# Substitutions in a minibinder against a Bacillus cereus IS110 family transposase

The binder covered a mostly helical surface of the IS110 family transposase from Bacillus cereus, where exposed hydrophobic side chains lay among charged ones and a short loop ran along one edge. The structures and binding effects described here were all computed, and would need experiments to confirm them.

Target sequence: MRLFVAIDVSFEKLDVCFLDSHDTVLKEICLSNDVNGANAIKEDVLHFHQLYNYKKIVIGMESTSVYSFRPSMFLTEDKDLRALDVEVVVQNPKAIHRYKKLFEEDKTDKIDAFRIADFLRIGTNTHDTNGKPVSSLLHG

Starting binder, 66 residues: MITETDLEYIRYTVAQYGVRAEASERDGERGLRLRDERGNELFLPFSLPLEVIFAAALEFARRAAQ

Predicted starting complex, target first:
């Protein structure tokens, strides 16, 4: 099982979505963009990992906000998250935009934390349940 | 410009490497003063771009931990 955490970063706020690889939204929360808010994200990650023992945890945010340096640095450098091999990703907004267009959900709509988390989930689930590439299924 | 929130993020992060970060002044210029446990110092003027201050503070802290 995998955990995907998406953060929509603004000057004052962090809008966060916790999504698992079974499409379950575990939590959605709005936090302040400060050390207390970033620490709350860390504590939720540790809590959910303690409950579900994830094989992989991915935290994602967009690169278009200068304020993304704050949570990006905090979460990347955190020793407890590093011990869990948490991957922190700053995503290209064009890739997110193209994903949303495929589903006609986001022609001109603003990106939200759920859409970022869903994009991370799809990008990590390109193999079948046995770990084989999807291309091998197409030949069968 | 750098804000108090930015300073708190930097201070918290570099503390994990045994580095202290404090707002200070040197030669009439305000900036961030970093000190490690060996007595090494780095002064980062607030006139620097924010991304440069973040990157330099982190690099100083990582080197202090080596």
């Amino acid at each position: 099982m995998r955990l995907f955490v998406a953060i929509d970063v603004s000057f004052e706020k962090l809008d966060v979505c916790f999504l698992d690889s079974h499409d379950t939204v575990l939590k959605e929360i709005c936090l302040s963009n400060d050390v207390n808010g970033a620490n709350a994200i860390k504590e939720d990650v540790l809590h959910f990992h303690q409950l579900y023992n994830y094989k992989k945890i991915v935290i994602g945010m967009e690169s278009t906000s200068v304020y993304s340096f704050r949570p990006s640095m905090f979460l990347t450098e955190d020793k407890d998250l590093r011990a869990l091999d948490v991957e922190v990703v700053v995503q290209n907004p064009k890739a997110i935009h193209r994903y949303k267009k495929l589903f006609e959900e986001d022609k001109t709509d603003k990106i939200d934390a759920f859409r970022i988390a869903d994009f991370l989930r799809i990008g990590t689930n390109t193999h079948d349940t046995n770990g084989k590439p999807v291309s091998s299924l197409l030949h069968g | 410009m750098i804000t108090e929130t930015d300073l708190e993020y930097i201070r918290y992060t570099v503390a994990q490497y045994g580095v202290r970060a404090e707002a200070s002044e040197r030669d009439g210029e305000r900036g961030l003063r970093l000190r490690d446990e060996r007595g090494n110092e780095l002064f980062l003027p607030f006139s620097l771009p924010l991304e440069v201050i973040f990157a330099a503070a982190l690099e100083f802290a990582r080197r202090a931990a080596q």

Two binder helices faced this surface. Helix 1 reached from the target's Asn33 and Asp34 across Arg70 and Phe74 to Glu77, while helix 2 lay along Phe69, Met73 and Glu77. Each design was made from the best design so far and compared with it.

## Design 1: S47T

Relative to the starting binder, S47T did not appreciably alter the predicted association. This binder loop position made no steady target contact as serine or threonine, so the extra methyl group had no evident partner. Ser47 stayed.

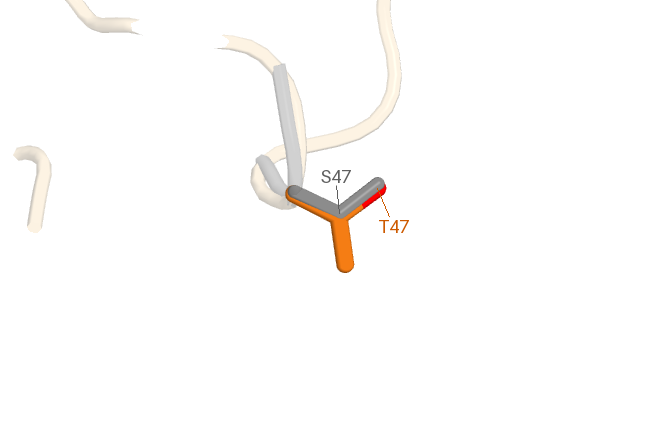
S47T, with no target residue near enough to draw; close-ups show the old side chain in gray, the new one in orange and target residues in blue. The close-ups each come from a single predicted structure, whose polar contacts are dashed; the description keeps to bonds found in a majority of the models.

## Design 2: L58V

Carrying L58V, the binder was predicted to attach more firmly. On helix 2, Leu58 had packed against the target's Glu77, whereas Val58 touched both Glu77 and Met73. The shorter, branched side chain may have fitted better between them, even though the binder's Arg62 now sat near the like-charged target Arg82. This became the best design so far.

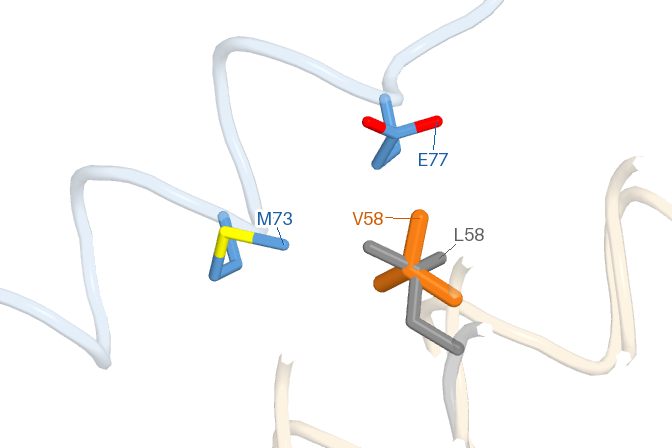
L58V with target Met73 and Glu77.

## Design 3: T5I and A57V

T5I with A57V came out roughly equivalent in predicted binding. Ile5 on helix 1 packed against the target's Asp34 and Arg70 as threonine had, and position 57 on helix 2 made no steady target contact either way. The binder's Tyr17 traded its hydrogen bond to the target's Glu77 side chain for one to that residue's backbone, and gained packing against Lys79. Neither substitution was kept.

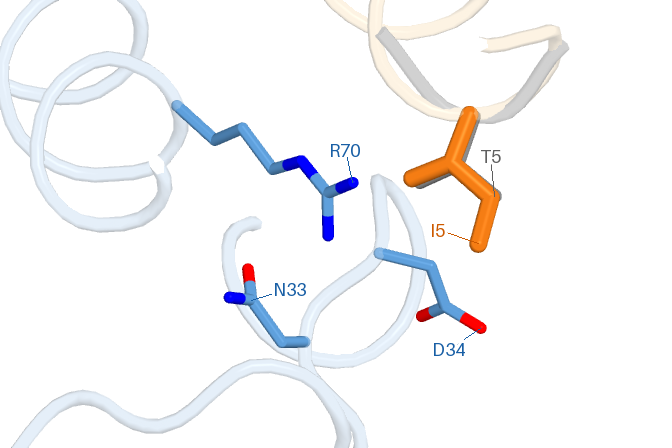
T5I with target Asn33, Asp34 and Arg70.

## Design 4: D6Y

D6Y fell far below the best design so far in the predictions, and the binder could not be placed reliably. Asp6 on helix 1 had formed a salt bridge with the target's Arg70. Bulky, neutral tyrosine could not supply that charge pairing, which probably explained the loss. Asp6 stayed.

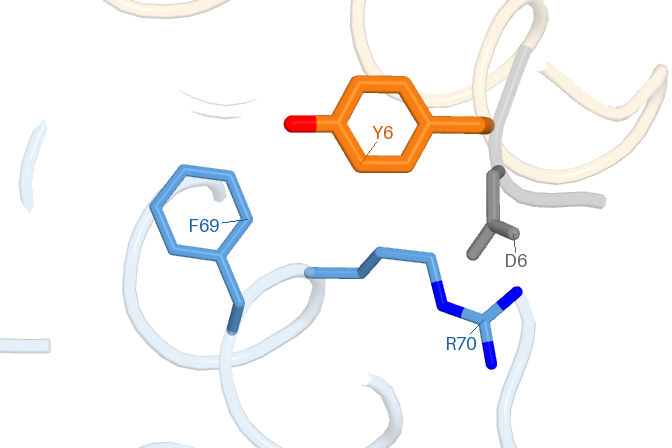
D6Y with target Phe69 and Arg70.

## Design 5: Y9F and L50F

Y9F with L50F brought a large predicted loss of affinity. On helix 1, Tyr9 had hydrogen-bonded to the target's Asn33 and the backbone of Asp34, while packing against both and against Val35, Ala38, Arg70 and Phe74. Phenylalanine, lacking the hydroxyl, kept most of the packing but neither bond. On helix 2, Leu50 had only grazed target Val66, whereas Phe50 pressed against Phe69 and Arg70.

The binder shifted, losing the hydrogen bonds from its Thr3 to target Arg70 and its Tyr17 to target Glu77, along with Phe54's packing on Arg70. The missing hydroxyl, the added bulk or both could have been responsible. The pair was dropped.

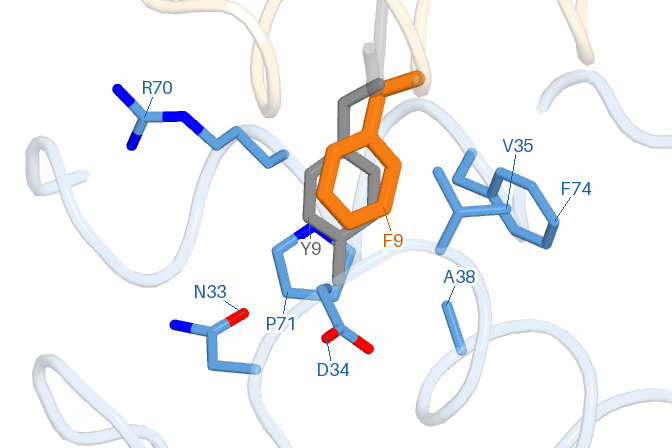
Y9F with target residues including Asn33, Asp34, Arg70 and Phe74.

## Design 6: S47T

Tried again, now alongside Val58, S47T left the predicted association essentially unchanged. The loop residue still had no steady contact with the target, and serine was retained.

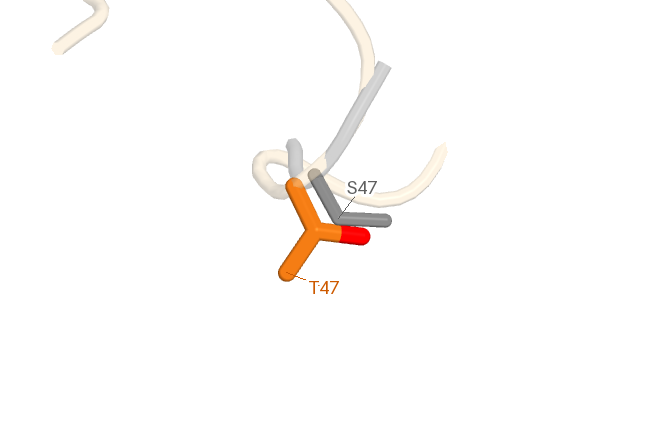
S47T, with no target residue close enough to be shown.

## Design 7: Y12H

With Y12H, the binder was expected to attach about as firmly as before. Histidine's smaller ring packed against the target's Val35 and Phe74 just as tyrosine's had, suggesting that either could cover this hydrophobic spot from helix 1. The binder's Tyr9 also gained contact with target Met73. The substitution was not adopted here.

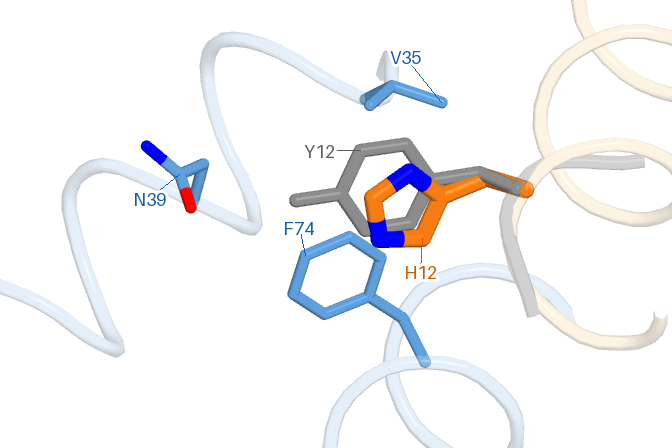
Y12H with target Val35, Asn39 and Phe74.

## Design 8: R62E

R62E was far weaker in predicted binding, with no dependable position on the target. Arg62 on helix 2 had formed a salt bridge with the target's Glu77 while lying near Arg82. Reversing the charge probably turned that attraction into repulsion, and any benefit near Arg82 did not compensate. Arg62 stayed.

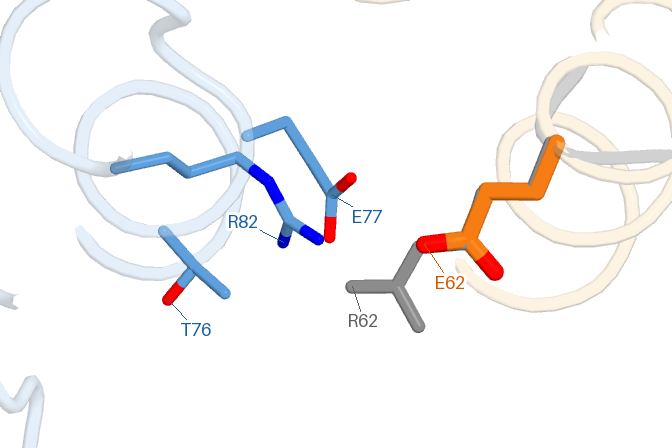
R62E, laid onto the earlier design's pose, with target Thr76, Glu77 and Arg82.

## Design 9: Y12H and V52A

Y12H with V52A outperformed the best design so far in the predictions. His12 again preserved the packing against target Val35 and Phe74, while position 52 on helix 2 had no steady target contact as valine or alanine. Since Y12H alone had made little difference, the gain seemed to need V52A, by itself or in combination, though the contacts did not show why. Both were carried forward.

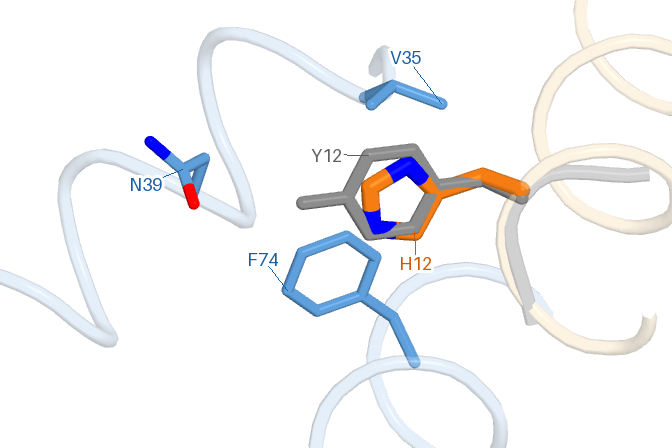
Y12H, from the paired substitution, with target Val35, Asn39 and Phe74.

## Design 10: Q16L

Q16L gave a predicted gain in affinity. Gln16 on helix 1 had packed against the target's Lys79 and hydrogen-bonded to its backbone, whereas Leu16 packed against Glu77. Glutamate has a nonpolar stretch below its charged tip, and covering it may have been worth more than an exposed hydrogen bond. Leu16 was kept.

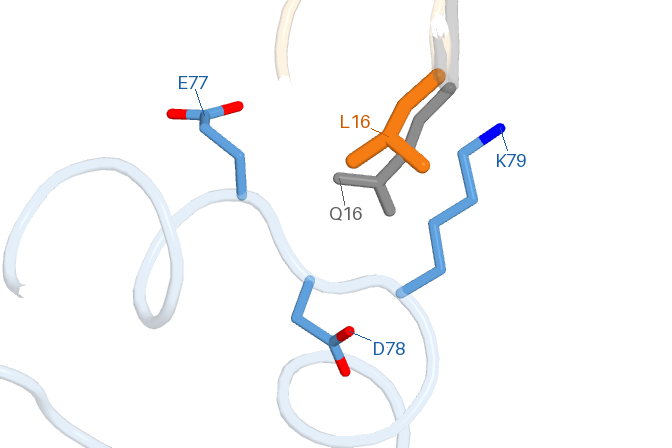
Q16L with target Glu77, Asp78 and Lys79.

## Design 11: E51M

Relative to the best design so far, E51M weakened the predicted association. Glu51 on helix 2 had packed against the target's Phe69, and methionine kept that contact while also reaching Val66. The added hydrophobic contact did not explain the loss, although removing a charge from the binder may have mattered. Glu51 stayed.

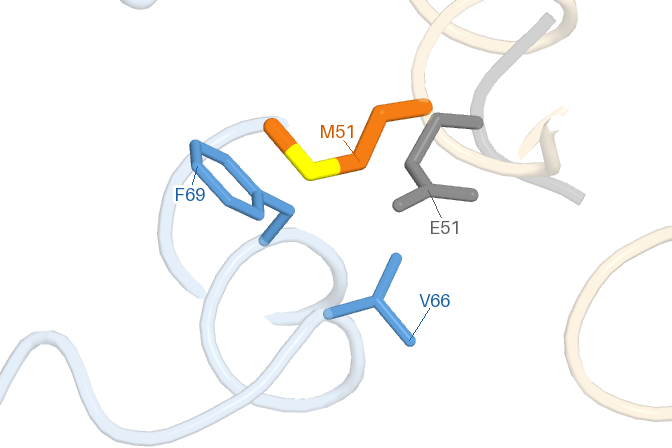
E51M with target Val66 and Phe69.

## Design 12: Y9N and F54W

Carrying Y9N and F54W, the binder was predicted to attach far less firmly, and its placement became uncertain. Asparagine was probably too short to replace Tyr9's packing and its bonds to target Asn33 and Asp34. Tryptophan may also have crowded the space where Phe54, on helix 2, met the target's Phe69, Arg70 and Met73. The two effects could not be separated, and neither substitution was kept.

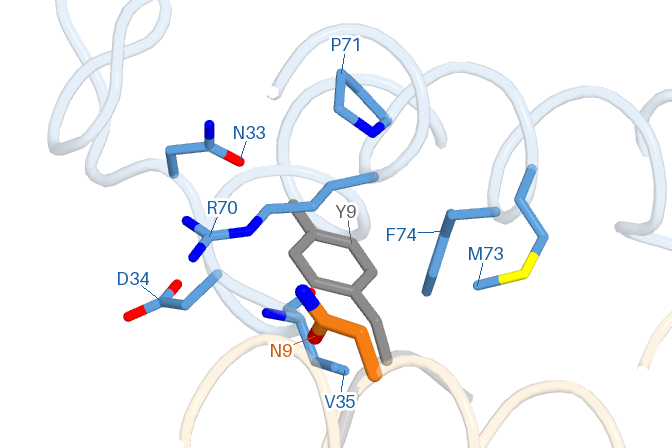
Y9N, laid onto the earlier design's pose, with target residues including Asn33, Asp34, Arg70 and Phe74.

## Design 13: T13L

T13L came out stronger in predicted binding. Both threonine and leucine packed against the target's Met73 and Glu77 from helix 1. With the partners unchanged, the larger, fully nonpolar leucine probably covered the same patch more completely. This became the best design so far.

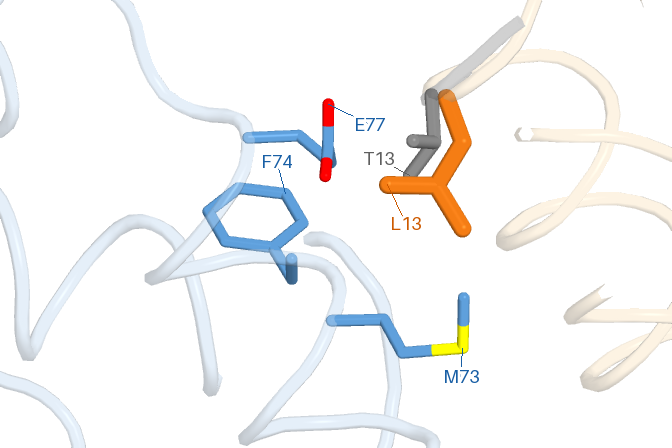
T13L with target Met73, Phe74 and Glu77.

## Design 14: A55F

A55F roughly matched the best design so far in the predictions. Ala55 on helix 2 had only brushed the target's Met73, and phenylalanine packed against it. Binder residues 13, 54 and 58 already touched that methionine, so there may have been little left to gain. Ala55 stayed.

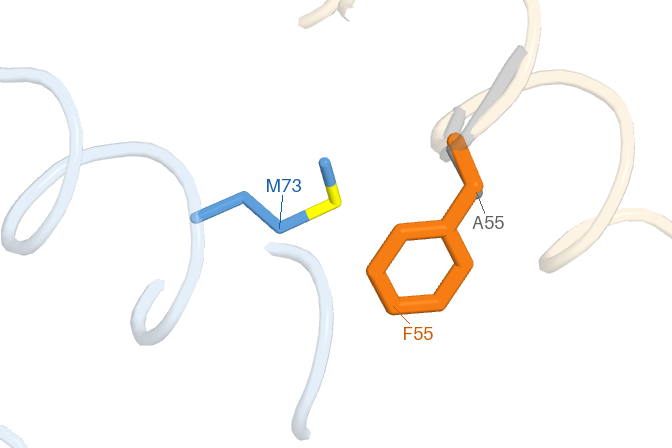
A55F with target Met73.

## Design 15: Y9L

Y9L caused a large predicted loss of affinity and left no trustworthy binding arrangement. Leucine offered neither tyrosine's broad ring for the target surface around Val35, Arg70 and Phe74, nor its hydroxyl for Asn33 and Asp34. Made alone, this substitution showed that a hydrophobic side chain was not enough here in the model. Tyr9 stayed.

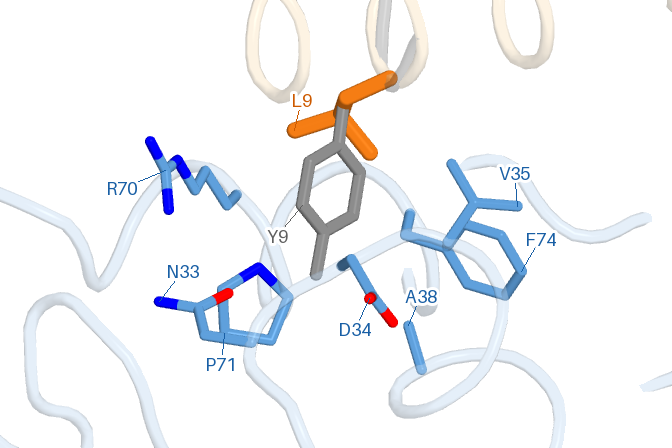
Y9L, laid onto the earlier design's pose, with target residues including Asn33, Val35, Arg70 and Phe74.

## Design 16: T5D

T5D greatly weakened the predicted association, and the binder's position could no longer be resolved. Thr5 had packed against the target's Asp34 and Arg70, as isoleucine did in design 3. Aspartate probably clashed in charge with Asp34, despite the nearby arginine, and offered less nonpolar surface than either neutral residue. Thr5 stayed.

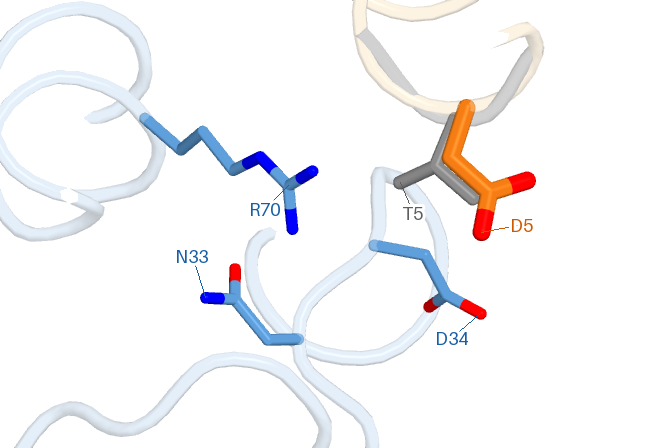
T5D, laid onto the earlier design's pose, with target Asn33, Asp34 and Arg70.

## Design 17: E8K

With E8K, the binder was expected to attach much less firmly and had no reliable placement. Glu8 on helix 1 had made only glancing contact with the target's Val35, too little to explain such a loss. The charge reversal may have disturbed longer-range electrostatics or the binder itself. Glu8 stayed.

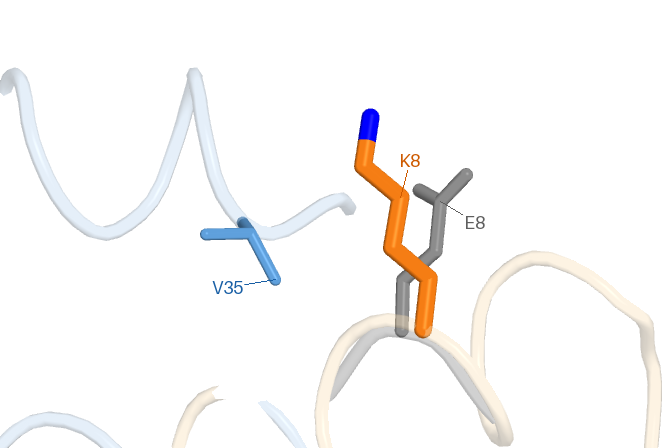
E8K, laid onto the earlier design's pose, with target Val35.

## Design 18: Y17F

Y17F was far weaker in predicted binding, yielding no convincing complex. By this stage, Tyr17 on helix 1 hydrogen-bonded to both Glu77 and Arg82 of the target. Phenylalanine differs only by the missing hydroxyl, which pointed to those bonds as an important anchor. Tyr17 stayed.

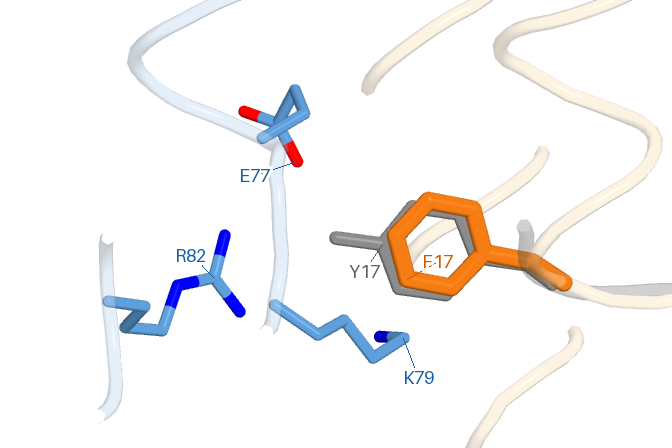
Y17F, laid onto the earlier design's pose, with target Glu77, Lys79 and Arg82.

## What this target wants from a binder

The best overall was design 13, carrying Y12H, T13L, Q16L, V52A and L58V. It was predicted to bind far better than the starting binder, with a confidently modelled interface.

Final sequence: MITETDLEYIRHLVALYGVRAEASERDGERGLRLRDERGNELFLPFSLPLEAIFAAAVEFARRAAQ

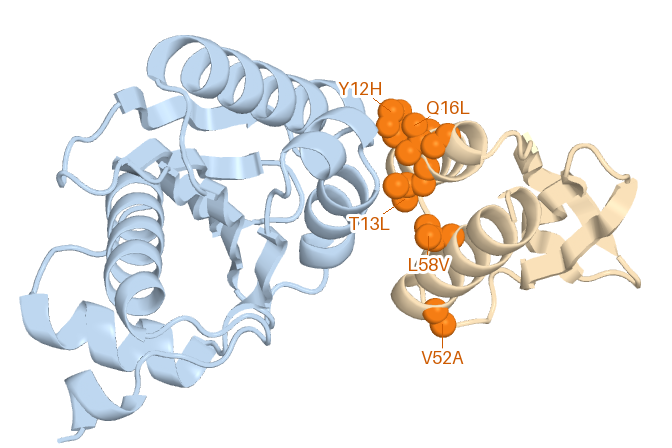
The final complex, with the target in pale blue, the binder in pale orange and side chains that differ from the start as orange spheres.

The predictions favored polar anchors at both ends of the site. At one end, the binder's Tyr9 combined broad packing with hydrogen bonds to target Asn33 and Asp34, while its Asp6 paired with target Arg70. At the other, the binder's Arg62 paired with target Glu77, and the hydroxyl of Tyr17 bonded to Glu77 and Arg82.

Between these anchors, they favored medium-sized nonpolar side chains over the target's Met73 and Glu77: leucine at binder positions 13 and 16, and valine at 58. Phe54 covered target Phe69, Arg70 and Met73, although it was never varied alone. Position 12 accepted tyrosine or histidine against target Phe74, with histidine and Ala52 favored as a pair.

The predictions argued against replacing the anchors, putting an acid at binder position 5 beside target Asp34, or exchanging the binder's Glu8 for lysine or Glu51 for methionine. Extra hydrophobic contact alone was a poor guide, since it brought no predicted benefit at position 55 and accompanied a loss at 51.